# Nanobody mutations against elongation factor P hydroxylase

Target, elongation factor P hydroxylase from Gammaproteobacteria: MSHAYQDLIKIFNDTFFAEYNTKLELGNDEPIYLPADDAVPYHRIVFARGFYASAMHEIAHWCVAGPQRRLLEDFGYWYEPDGRTEQVQAEFEKVEIRPQAYEWILSLSAGFPFTVSCDNLNGDFEPDRLAFMAKVHQEVVRIFEQGIPPRVEQLSQALREFYQVPELQLCQFEVK

Starting nanobody (VHH): EVQLVESGGGLVQAGGSLRLSCVASGIDVRDDYLAWYRQPPGNERDWVATIWGDDIDYADSVKGRFTVSRDNAKNTLYLQMNSLEPEDTATYYCWDLWDFIWGQGTLVTVSS

A model of the two together, with the target as the first chain:
């Protein structure tokens, strides 16, 4: 089964535009989330580099963002409110666990392989990939126990319908 | 609607203690990435501590003196501040990553 980011754009927009006034679109070098304004009266999730996986990654970050954060411009790097990142960047893994757990669920819902992203901010960090993936897996387990969050569940269902993927089971999530 | 309300600030002598509270609504403190920041007079906000799940991290300047905890039943985050120093004087803020929401802050003044 092929994975074109254009299909993901259509699926996302069909799922969320009416309720969340939000569209997914391809951008240039840097991902960005742009809230609606007078010129463009809907919110935009803009993904960059790496077609399908890049889009899925940005969608997952959108899925963790609460309603008030979704009214703000978000460059995808900023886990600190004023752009001061020295100590927050040292904890980059912690802030990425939940978004990447969502990305894993959504990727498998599309029948698309998931790989953790360990070096998203600086490029100076050389993480133990399997140790990080194990932390992401623990978050997936927690999500299945507590219930999949509404936006993740909505998109998972739309993806599974389009790609003809059966309902996910926890045993499909493997650390390797 | 997400709201964070800090309280518990006040005037204290050096060496003293205070406990700050951050009462949350619209989020669950158990499941959120929450932080304490402080803004000394005339300066920028500095990170103090972060809590997410069972993970708690502290800035070097407060490690061993400050303790973060939660009361899930009251949906409240706490900052226990011990061995206070004049350099700890600041407005203390609670912050939520997923909604980028700040509380209004609570002033702590530590006199020498």
């Amino acid at each position: 089964m092929s994975h074109a980011y254009q299909d993901l754009i259509k699926i996302f927009n069909d799922t969320f535009f009416a309720e969340y006034n939000t569209k997914l679109e391809l951008g240039n070098d840097e991902p960005i989330y742009l809230p609606a304004d007078d010129a463009v009266p809907y919110h935009r999730i803009v993904f960059a580099r790496g077609f399908y996986a890049s889009a899925m990654h940005e969608i997952a970050h959108w899925c963790v963002a609460g309603p008030q954060r979704r009214l703000l411009e978000d460059f995808g790097y900023w886990y600190e409110p004023d752009g001061r990142t020295e100590q927050v960047q040292a904890e980059f893994e912690k802030v990425e666990i939940r978004p990447q757990a969502y990305e894993w669920i959504l990727s498998l819902s599309a029948g698309f392989p998931f790989t953790v992203s360990c070096d998203n901010l600086n490029g100076d960090f050389e993480p133990d990939r399997l140790a990080f993936m194990a932390k992401v897996h623990q978050e997936v387990v927690r999500i299945f126990e507590q219930g999949i969050p509404p936006r993740v569940e909505q998109l998972s269902q739309a993806l599974r319908e389009f790609y003809q993927v059966p309902e996910l089971q926890l045993c499909q999530f493997e650390v390797k | 609607e997400v709201q964070l309300v800090e309280s518990g600030g006040g005037l204290v002598q050096a060496g003293g203690s205070l406990r700050l509270s951050c009462v949350a609504s619209g989020i669950d403190v158990r499941d959120d990435y929450l932080a304490w920041y402080r803004q000394p007079p005339g300066n920028e906000r500095d990170w103090v501590a972060t809590i997410w799940g069972d993970d708690i991290d502290y800035a070097d300047s407060v490690k061993g003196r400050f303790t973060v905890s939660r009361d899930n039943a009251k949906n409240t985050l706490y900052l226990q501040m011990n061995s206070l120093e004049p350099e700890d004087t600041a407005t203390y803020y609670c912050w939520d990553l997923w909604d980028f929401i700040w509380g209004q802050g609570t002033l702590v003044t530590v006199s020498s």

The site spanned loops and helices. The binder's CDR3 lay along target Val64 to Arg69, its framework met target Pro81, and CDR1 and CDR2 faced a helical surface where nonpolar Val95 sat among charged Glu91, Lys94 and Arg98. Numbering is sequential along each chain, not an antibody scheme.

All structures and binding changes were computed, not measured. Each design was built on and compared with the best one so far, called the template.

## p.Asp32Trp + p.Trp98Glu

The pair p.Asp32Trp + p.Trp98Glu was predicted to impair binding severely. In CDR3, Trp98 had packed against target Val64 and Arg98 and made a backbone hydrogen bond to Gly66, while CDR1 Asp32 only grazed target Arg98. The mutant could not be placed reliably. Losing the large ring was a plausible cause, but neither mutation was tested alone.

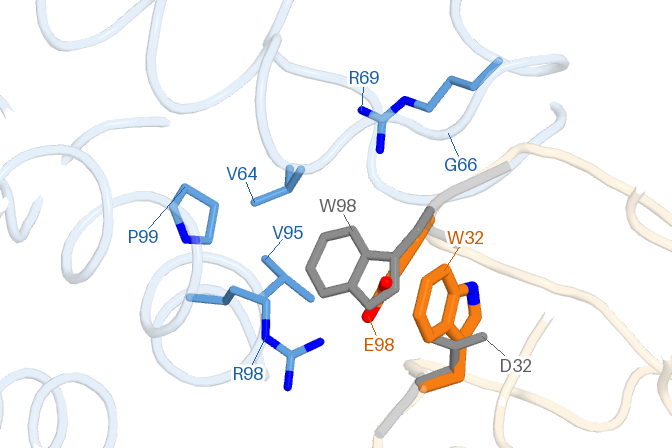
The p.Asp32Trp + p.Trp98Glu mutant is overlaid on the template's pose, with old side chains gray, new ones orange, and target residues including Val64, Gly66 and Arg98 blue. The close-ups each come from a single predicted structure, whose polar contacts are dashed; the text goes by what most predictions agree on, which may be fewer bonds.

## p.Thr50Leu + p.Asp99His

For p.Thr50Leu + p.Asp99His, the predicted effect was strongly negative. CDR3 Asp99 had rested on target Gly66 and hydrogen-bonded to the backbone of Gln68 and Arg69, and CDR2 Thr50 had brushed target Glu91. Larger side chains may have fitted poorly, though no dependable pose emerged to show it.

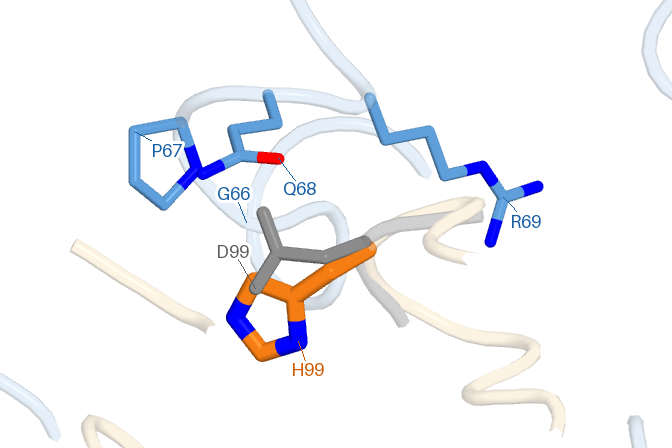
The p.Asp99His mutation is overlaid on the template's pose beside target Gly66 to Arg69.

## p.Tyr33Leu

The mutation p.Tyr33Leu was predicted to leave binding about the same. In CDR1, Tyr33 had contacted target Val95, and leucine reached both Val95 and Lys94. The binder shifted, gaining contacts that included a salt bridge from its Asp32 to target Arg98, while CDR3 lost contacts with target Gly66 and Gln68. These changes apparently cancelled, and the template was kept.

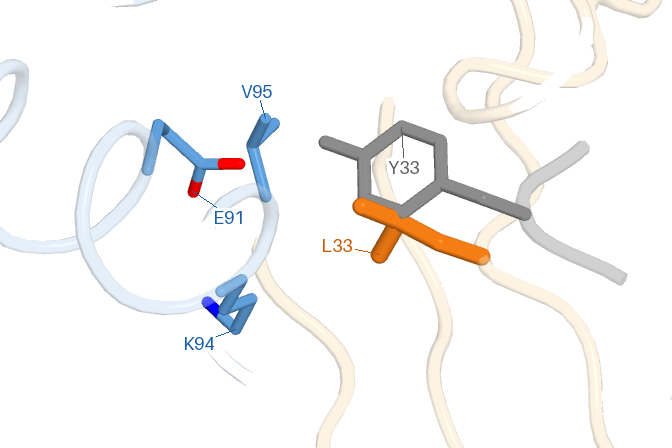
The p.Tyr33Leu mutation is shown with target Glu91, Lys94 and Val95.

## p.Asp57Ser + p.Phe100Ala

Together, p.Asp57Ser + p.Phe100Ala were computed to be roughly neutral. CDR2 Asp57 had formed a salt bridge with target Lys94 but sat near the like charge of Glu91; serine hydrogen-bonded to both. In CDR3, Ala100 kept the phenylalanine's contact with target Arg69 but not with Leu72. Relief of repulsion may have offset the lost salt bridge and packing. The pair was not adopted.

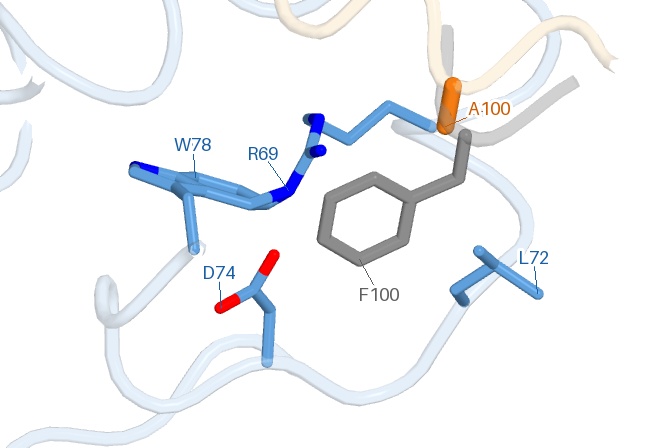
The p.Phe100Ala mutation appears beside target Arg69, Leu72, Asp74 and Trp78.

## p.Tyr33Asn + p.Trp95Ser + p.Leu97Val + p.Ile101Met

The combination p.Tyr33Asn + p.Trp95Ser + p.Leu97Val + p.Ile101Met was computed to be highly unfavorable. Binder Tyr33 and Leu97 had covered target Val95, while binder Trp95 and Ile101 had met target Pro81 and Gln68, respectively. No credible complex was obtained, perhaps because so much nonpolar surface went at once.

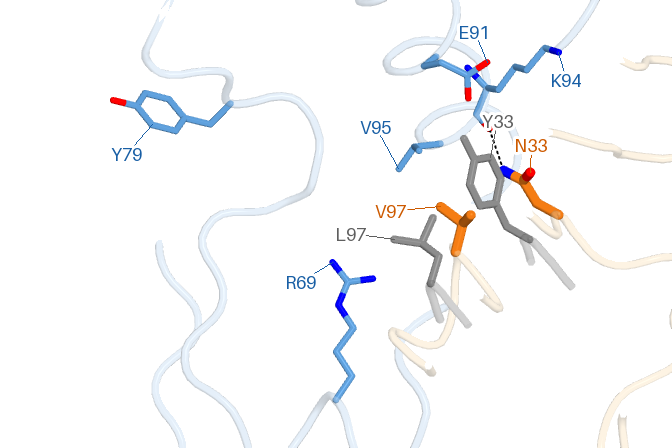
The mutations p.Tyr33Asn + p.Leu97Val are shown with target Arg69, Glu91, Lys94 and Val95.

## p.Asp57Tyr

On its own, p.Asp57Tyr was predicted to impair binding. It removed the charge near target Glu91, but also the salt bridge to Lys94, and the resulting pose was uncertain. Since serine had been tolerated, the bulky ring may have been a poor fit between these charged residues.

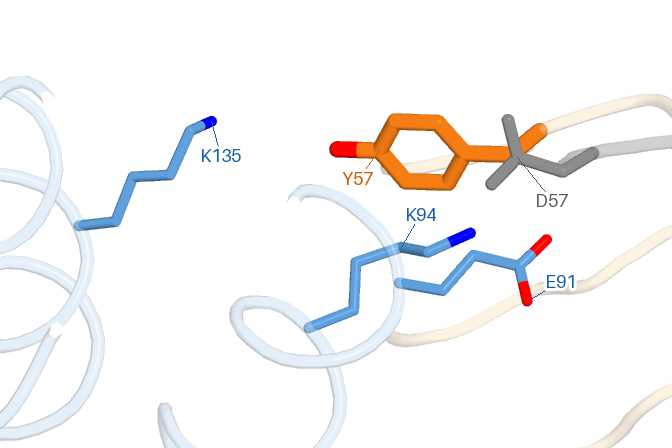
The p.Asp57Tyr mutation is drawn with target Glu91, Lys94 and Lys135.

## p.Thr50Lys + p.Asp99Tyr

The predicted effect of p.Thr50Lys + p.Asp99Tyr was sharply negative. Lysine could in principle pair with target Glu91, but the model found no convincing placement for the binder. As before, enlarging Thr50 could not be separated from disturbing Asp99 and its hydrogen bonds to the target backbone.

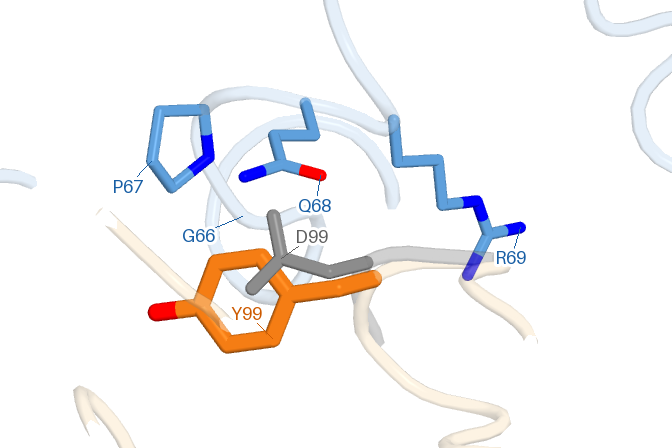
The p.Asp99Tyr mutation is superimposed on the template's pose near target Gly66 to Arg69.

## p.Asp57Asn + p.Trp95Ile

The pair p.Asp57Asn + p.Trp95Ile was predicted to improve binding and became the template. Asn57, similar in size to aspartate but uncharged, lay against target Glu91, whereas Ile95 gave up the contact with target Pro81. Binder Tyr33 gained a hydrogen bond to the target's Glu91 backbone and packing with Lys94, although binder Leu97 drew away from target Val95. Removing repulsion was a plausible benefit, but the two mutations were not separated.

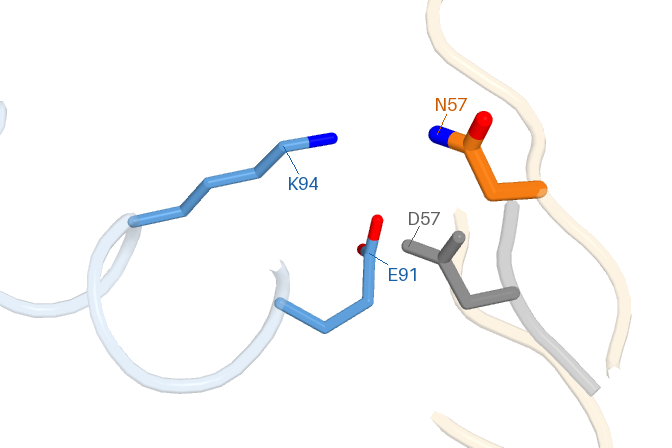
The p.Asp57Asn mutation is shown beside target Glu91 and Lys94.

## p.Gly53His

Adding p.Gly53His made little difference to predicted binding. CDR2 Gly53 had no stable target contact, while histidine packed against target Arg142 and hydrogen-bonded to it. Binder Asn57 also gained a hydrogen bond to target Glu91. The contacts did not explain the lack of benefit, and the template stayed unchanged.

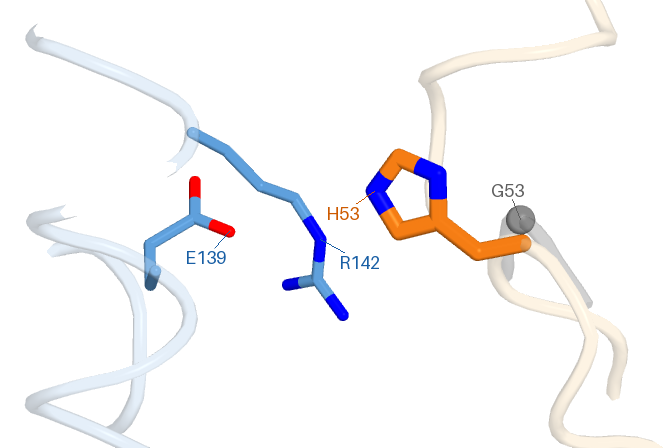
The p.Gly53His mutation appears with target Glu139 and Arg142.

## p.Tyr33Leu + p.Asp55Asn + p.Tyr58Leu + p.Leu97Val

The set p.Tyr33Leu + p.Asp55Asn + p.Tyr58Leu + p.Leu97Val was predicted to impair binding greatly. In the template, Tyr33 had engaged target Glu91, Lys94 and Val95, and CDR2 Asp55 had formed a salt bridge with target Lys94. Binder Tyr58 had bonded to target Gln87 through its backbone, and binder Leu97 had scarcely reached target Val95. Losing the ring at 33 and the charge at 55 may have mattered, but there was no trustworthy pose to inspect.

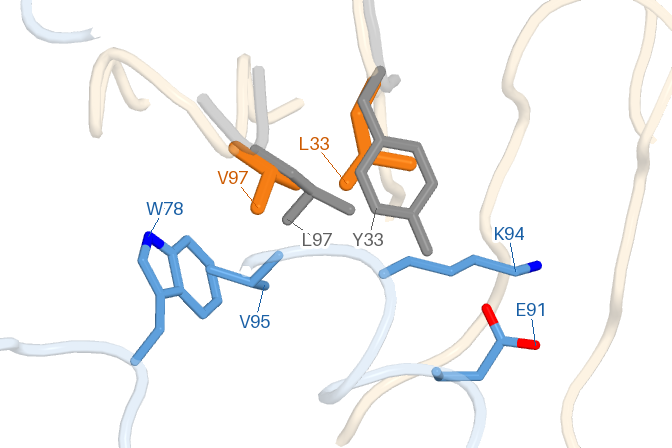
The mutations p.Tyr33Leu + p.Leu97Val are drawn with target Trp78, Glu91, Lys94 and Val95.

## p.Tyr33Phe

The single mutation p.Tyr33Phe was computed to be favorable and was carried forward. Removing the hydroxyl ended this residue's hydrogen bonds to target Glu91 but preserved its packing against Lys94 and Val95. Binder Asn57 picked up a hydrogen bond to Glu91 instead. Given the earlier neutral result with leucine, the position seemed to prefer an aromatic ring with no polar group to bury.

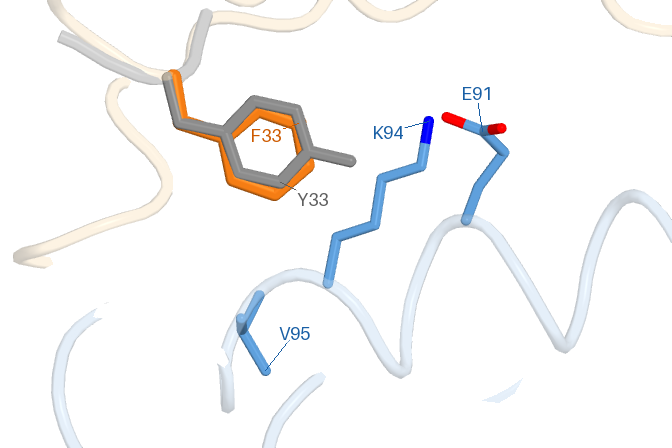
The p.Tyr33Phe mutation is shown with target Glu91, Lys94 and Val95.

## p.Asp32Leu

For p.Asp32Leu, the predicted effect was negative. Neither side chain held a persistent target contact, and binder Tyr37 and Thr50 actually gained contacts with target Glu80 and Glu91, respectively. The interface therefore did not account for the result; aspartate may simply have suited the CDR1 loop better.

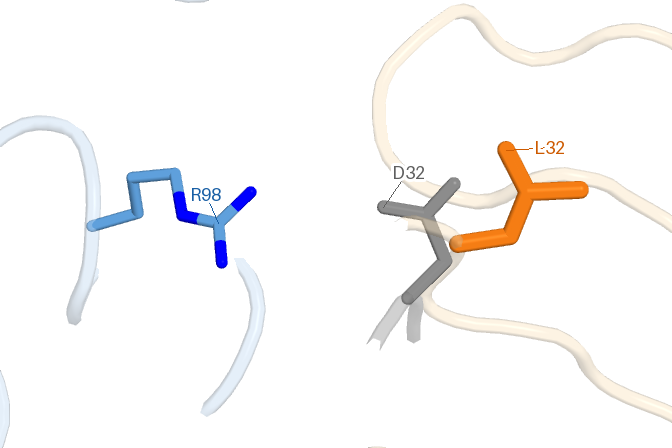
The p.Asp32Leu mutation appears with target Arg98.

## p.Gly53His + p.Ile95Trp + p.Leu97Gln + p.Phe100Ala

The combination p.Gly53His + p.Ile95Trp + p.Leu97Gln + p.Phe100Ala was predicted to improve binding, and all four mutations entered the template. Where Leu97 had made only glancing contact, Gln97 packed against target Phe92 and Val95, hydrogen-bonded to the Tyr77 backbone, and used its own backbone to bond with Arg69. Binder His53 hydrogen-bonded to target Glu139 and leaned on Arg142. The restored Trp95 covered target Pro81 again, while binder Ala100 kept contact with target Arg69 but not Trp78.

The pose shifted, bringing binder Phe33 and Thr50 onto target Phe92 too. Glutamine offers both a nonpolar stem and a polar tip, which may have suited this mixed surface, but the gain belonged to the whole set.

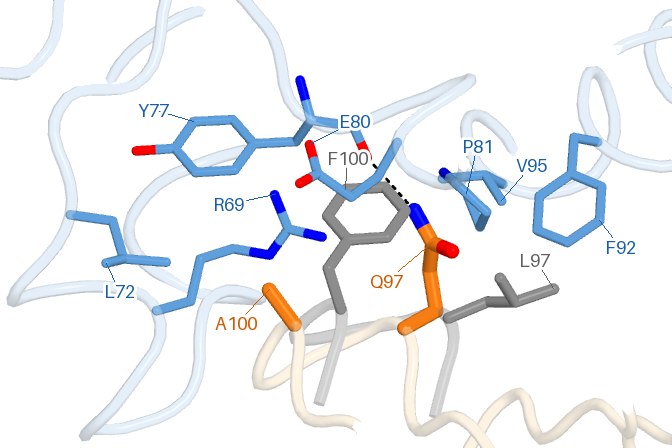
The mutations p.Leu97Gln + p.Phe100Ala are shown among target Arg69, Leu72, Tyr77, Phe92 and Val95.

## p.Phe33Tyr + p.Thr50Val + p.Tyr58Glu + p.Asp99Glu

The design with p.Phe33Tyr + p.Thr50Val + p.Tyr58Glu + p.Asp99Glu was computed to be very unfavorable. Tyr33 retained contact with target Val95 but lost Phe92 and Lys94. Binder Val50, shaped like threonine but lacking its hydroxyl, lost the hydrogen bond to target Glu91 and the packing with Phe92. Binder Glu58 and Glu99 kept their predecessors' hydrogen bonds, which pointed tentatively to positions 33 and 50. Packing around target Pro81 was also reduced.

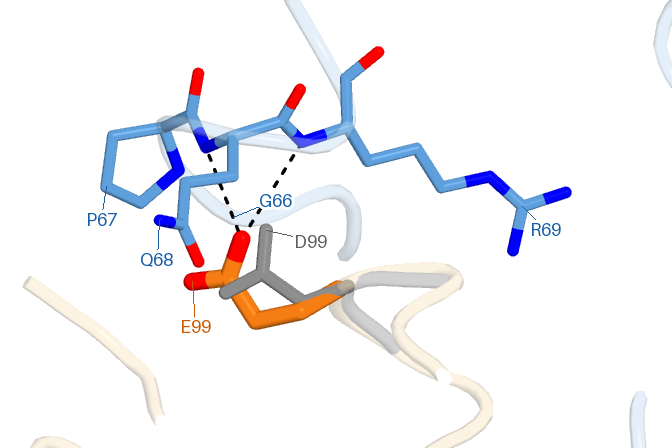
The p.Asp99Glu mutation is drawn beside target Gly66 to Arg69.

## p.Phe33Tyr + p.Asn57Leu + p.Gln97Val + p.Ala100Tyr

A large negative effect was predicted for p.Phe33Tyr + p.Asn57Leu + p.Gln97Val + p.Ala100Tyr. Leucine and valine could not replace the side-chain hydrogen bonds from binder Asn57 to target Glu91 and from binder Gln97 to target Tyr77. The tyrosines added a hydroxyl near target Phe92 and bulk near Arg69. With the pose unresolved, any of these could have contributed.

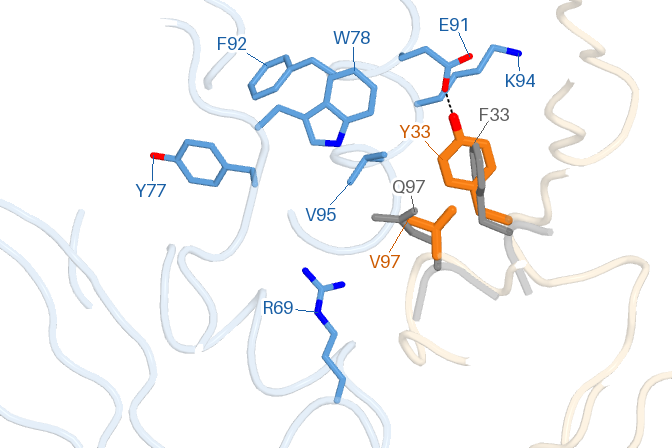
The mutations p.Phe33Tyr + p.Gln97Val appear with target Arg69, Tyr77, Phe92, Lys94 and Val95.

## p.Asp31Ser + p.Trp95Met

The pair p.Asp31Ser + p.Trp95Met was predicted to impair binding substantially. In CDR1, Ser31 kept a backbone hydrogen bond to target Arg98 but lost the salt bridge, which neighboring Asp32 took over. Binder Met95 did not hold target Pro81, and binder Phe33 and Tyr37 came off target Phe92. Loosened aromatic packing may have contributed, although an earlier template had managed without Trp95.

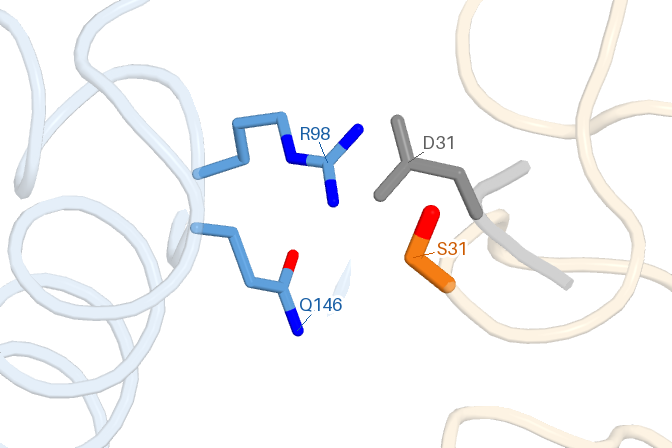
The p.Asp31Ser mutation is shown with target Arg98 and Gln146.

## p.Thr50Ala

Alone, p.Thr50Ala was computed to be strongly unfavorable. Threonine had hydrogen-bonded to target Glu91 and packed against both Glu91 and Phe92; alanine hardly reached Glu91. Binder Phe33 and Tyr37 also lost target Phe92, and Tyr37 lost target Pro81. This suggested that Thr50 supported the surrounding packing as well as making its own contacts.

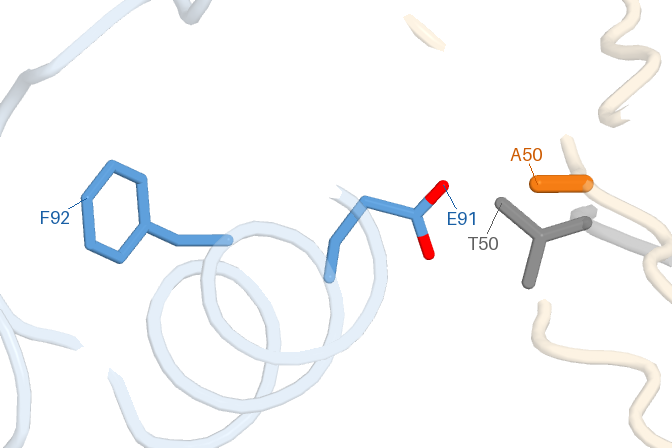
The p.Thr50Ala mutation is drawn with target Glu91 and Phe92.

## The resulting design

The best design overall carried p.Tyr33Phe + p.Gly53His + p.Asp57Asn + p.Leu97Gln + p.Phe100Ala, with position 95 back at its original tryptophan. It was predicted to bind far better than the starting nanobody, and its interface was modelled with confidence.

Its sequence: EVQLVESGGGLVQAGGSLRLSCVASGIDVRDDFLAWYRQPPGNERDWVATIWHDDINYADSVKGRFTVSRDNAKNTLYLQMNSLEPEDTATYYCWDQWDAIWGQGTLVTVSS

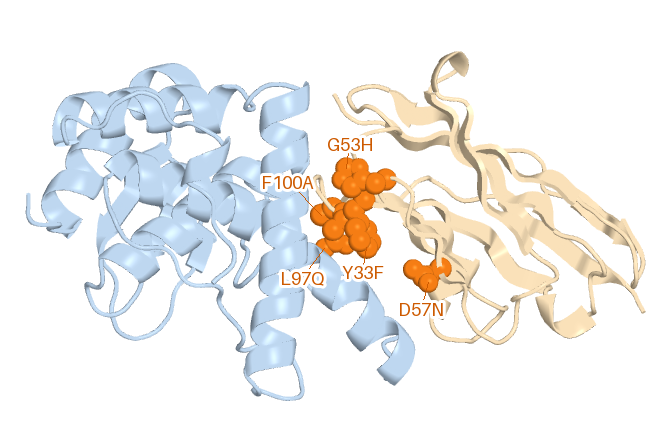
The whole final complex is shown with the target pale blue, the binder pale orange, and side chains that differ from the start as orange spheres.

## What the target wants from a binder

The predictions favored nonpolar packing over target Phe92 and Val95, next to compact, uncharged hydrogen-bonding partners for Glu91. The clearest evidence, from single mutations, supported phenylalanine at binder position 33 and threonine at 50. Asparagine at 57 and glutamine at 97 were favored within combinations, as was histidine at 53, which was neutral alone.

The best model also kept binder Trp98 and Asp99 against the target's Val64 to Arg69 stretch, binder Tyr37, Trp95 and Trp102 around target Pro81, and binder Asp31 and Asp55 opposite target Arg98 and Lys94, respectively. Their individual contributions were not isolated. Binder position 100 did not need a large side chain.

The predictions argued against alanine at binder position 50, tyrosine at 57 and leucine at 32. Every design that replaced binder Thr50, Trp98 or Asp99, or put valine at 97, had much poorer predicted binding, although nearly all of these carried other mutations too.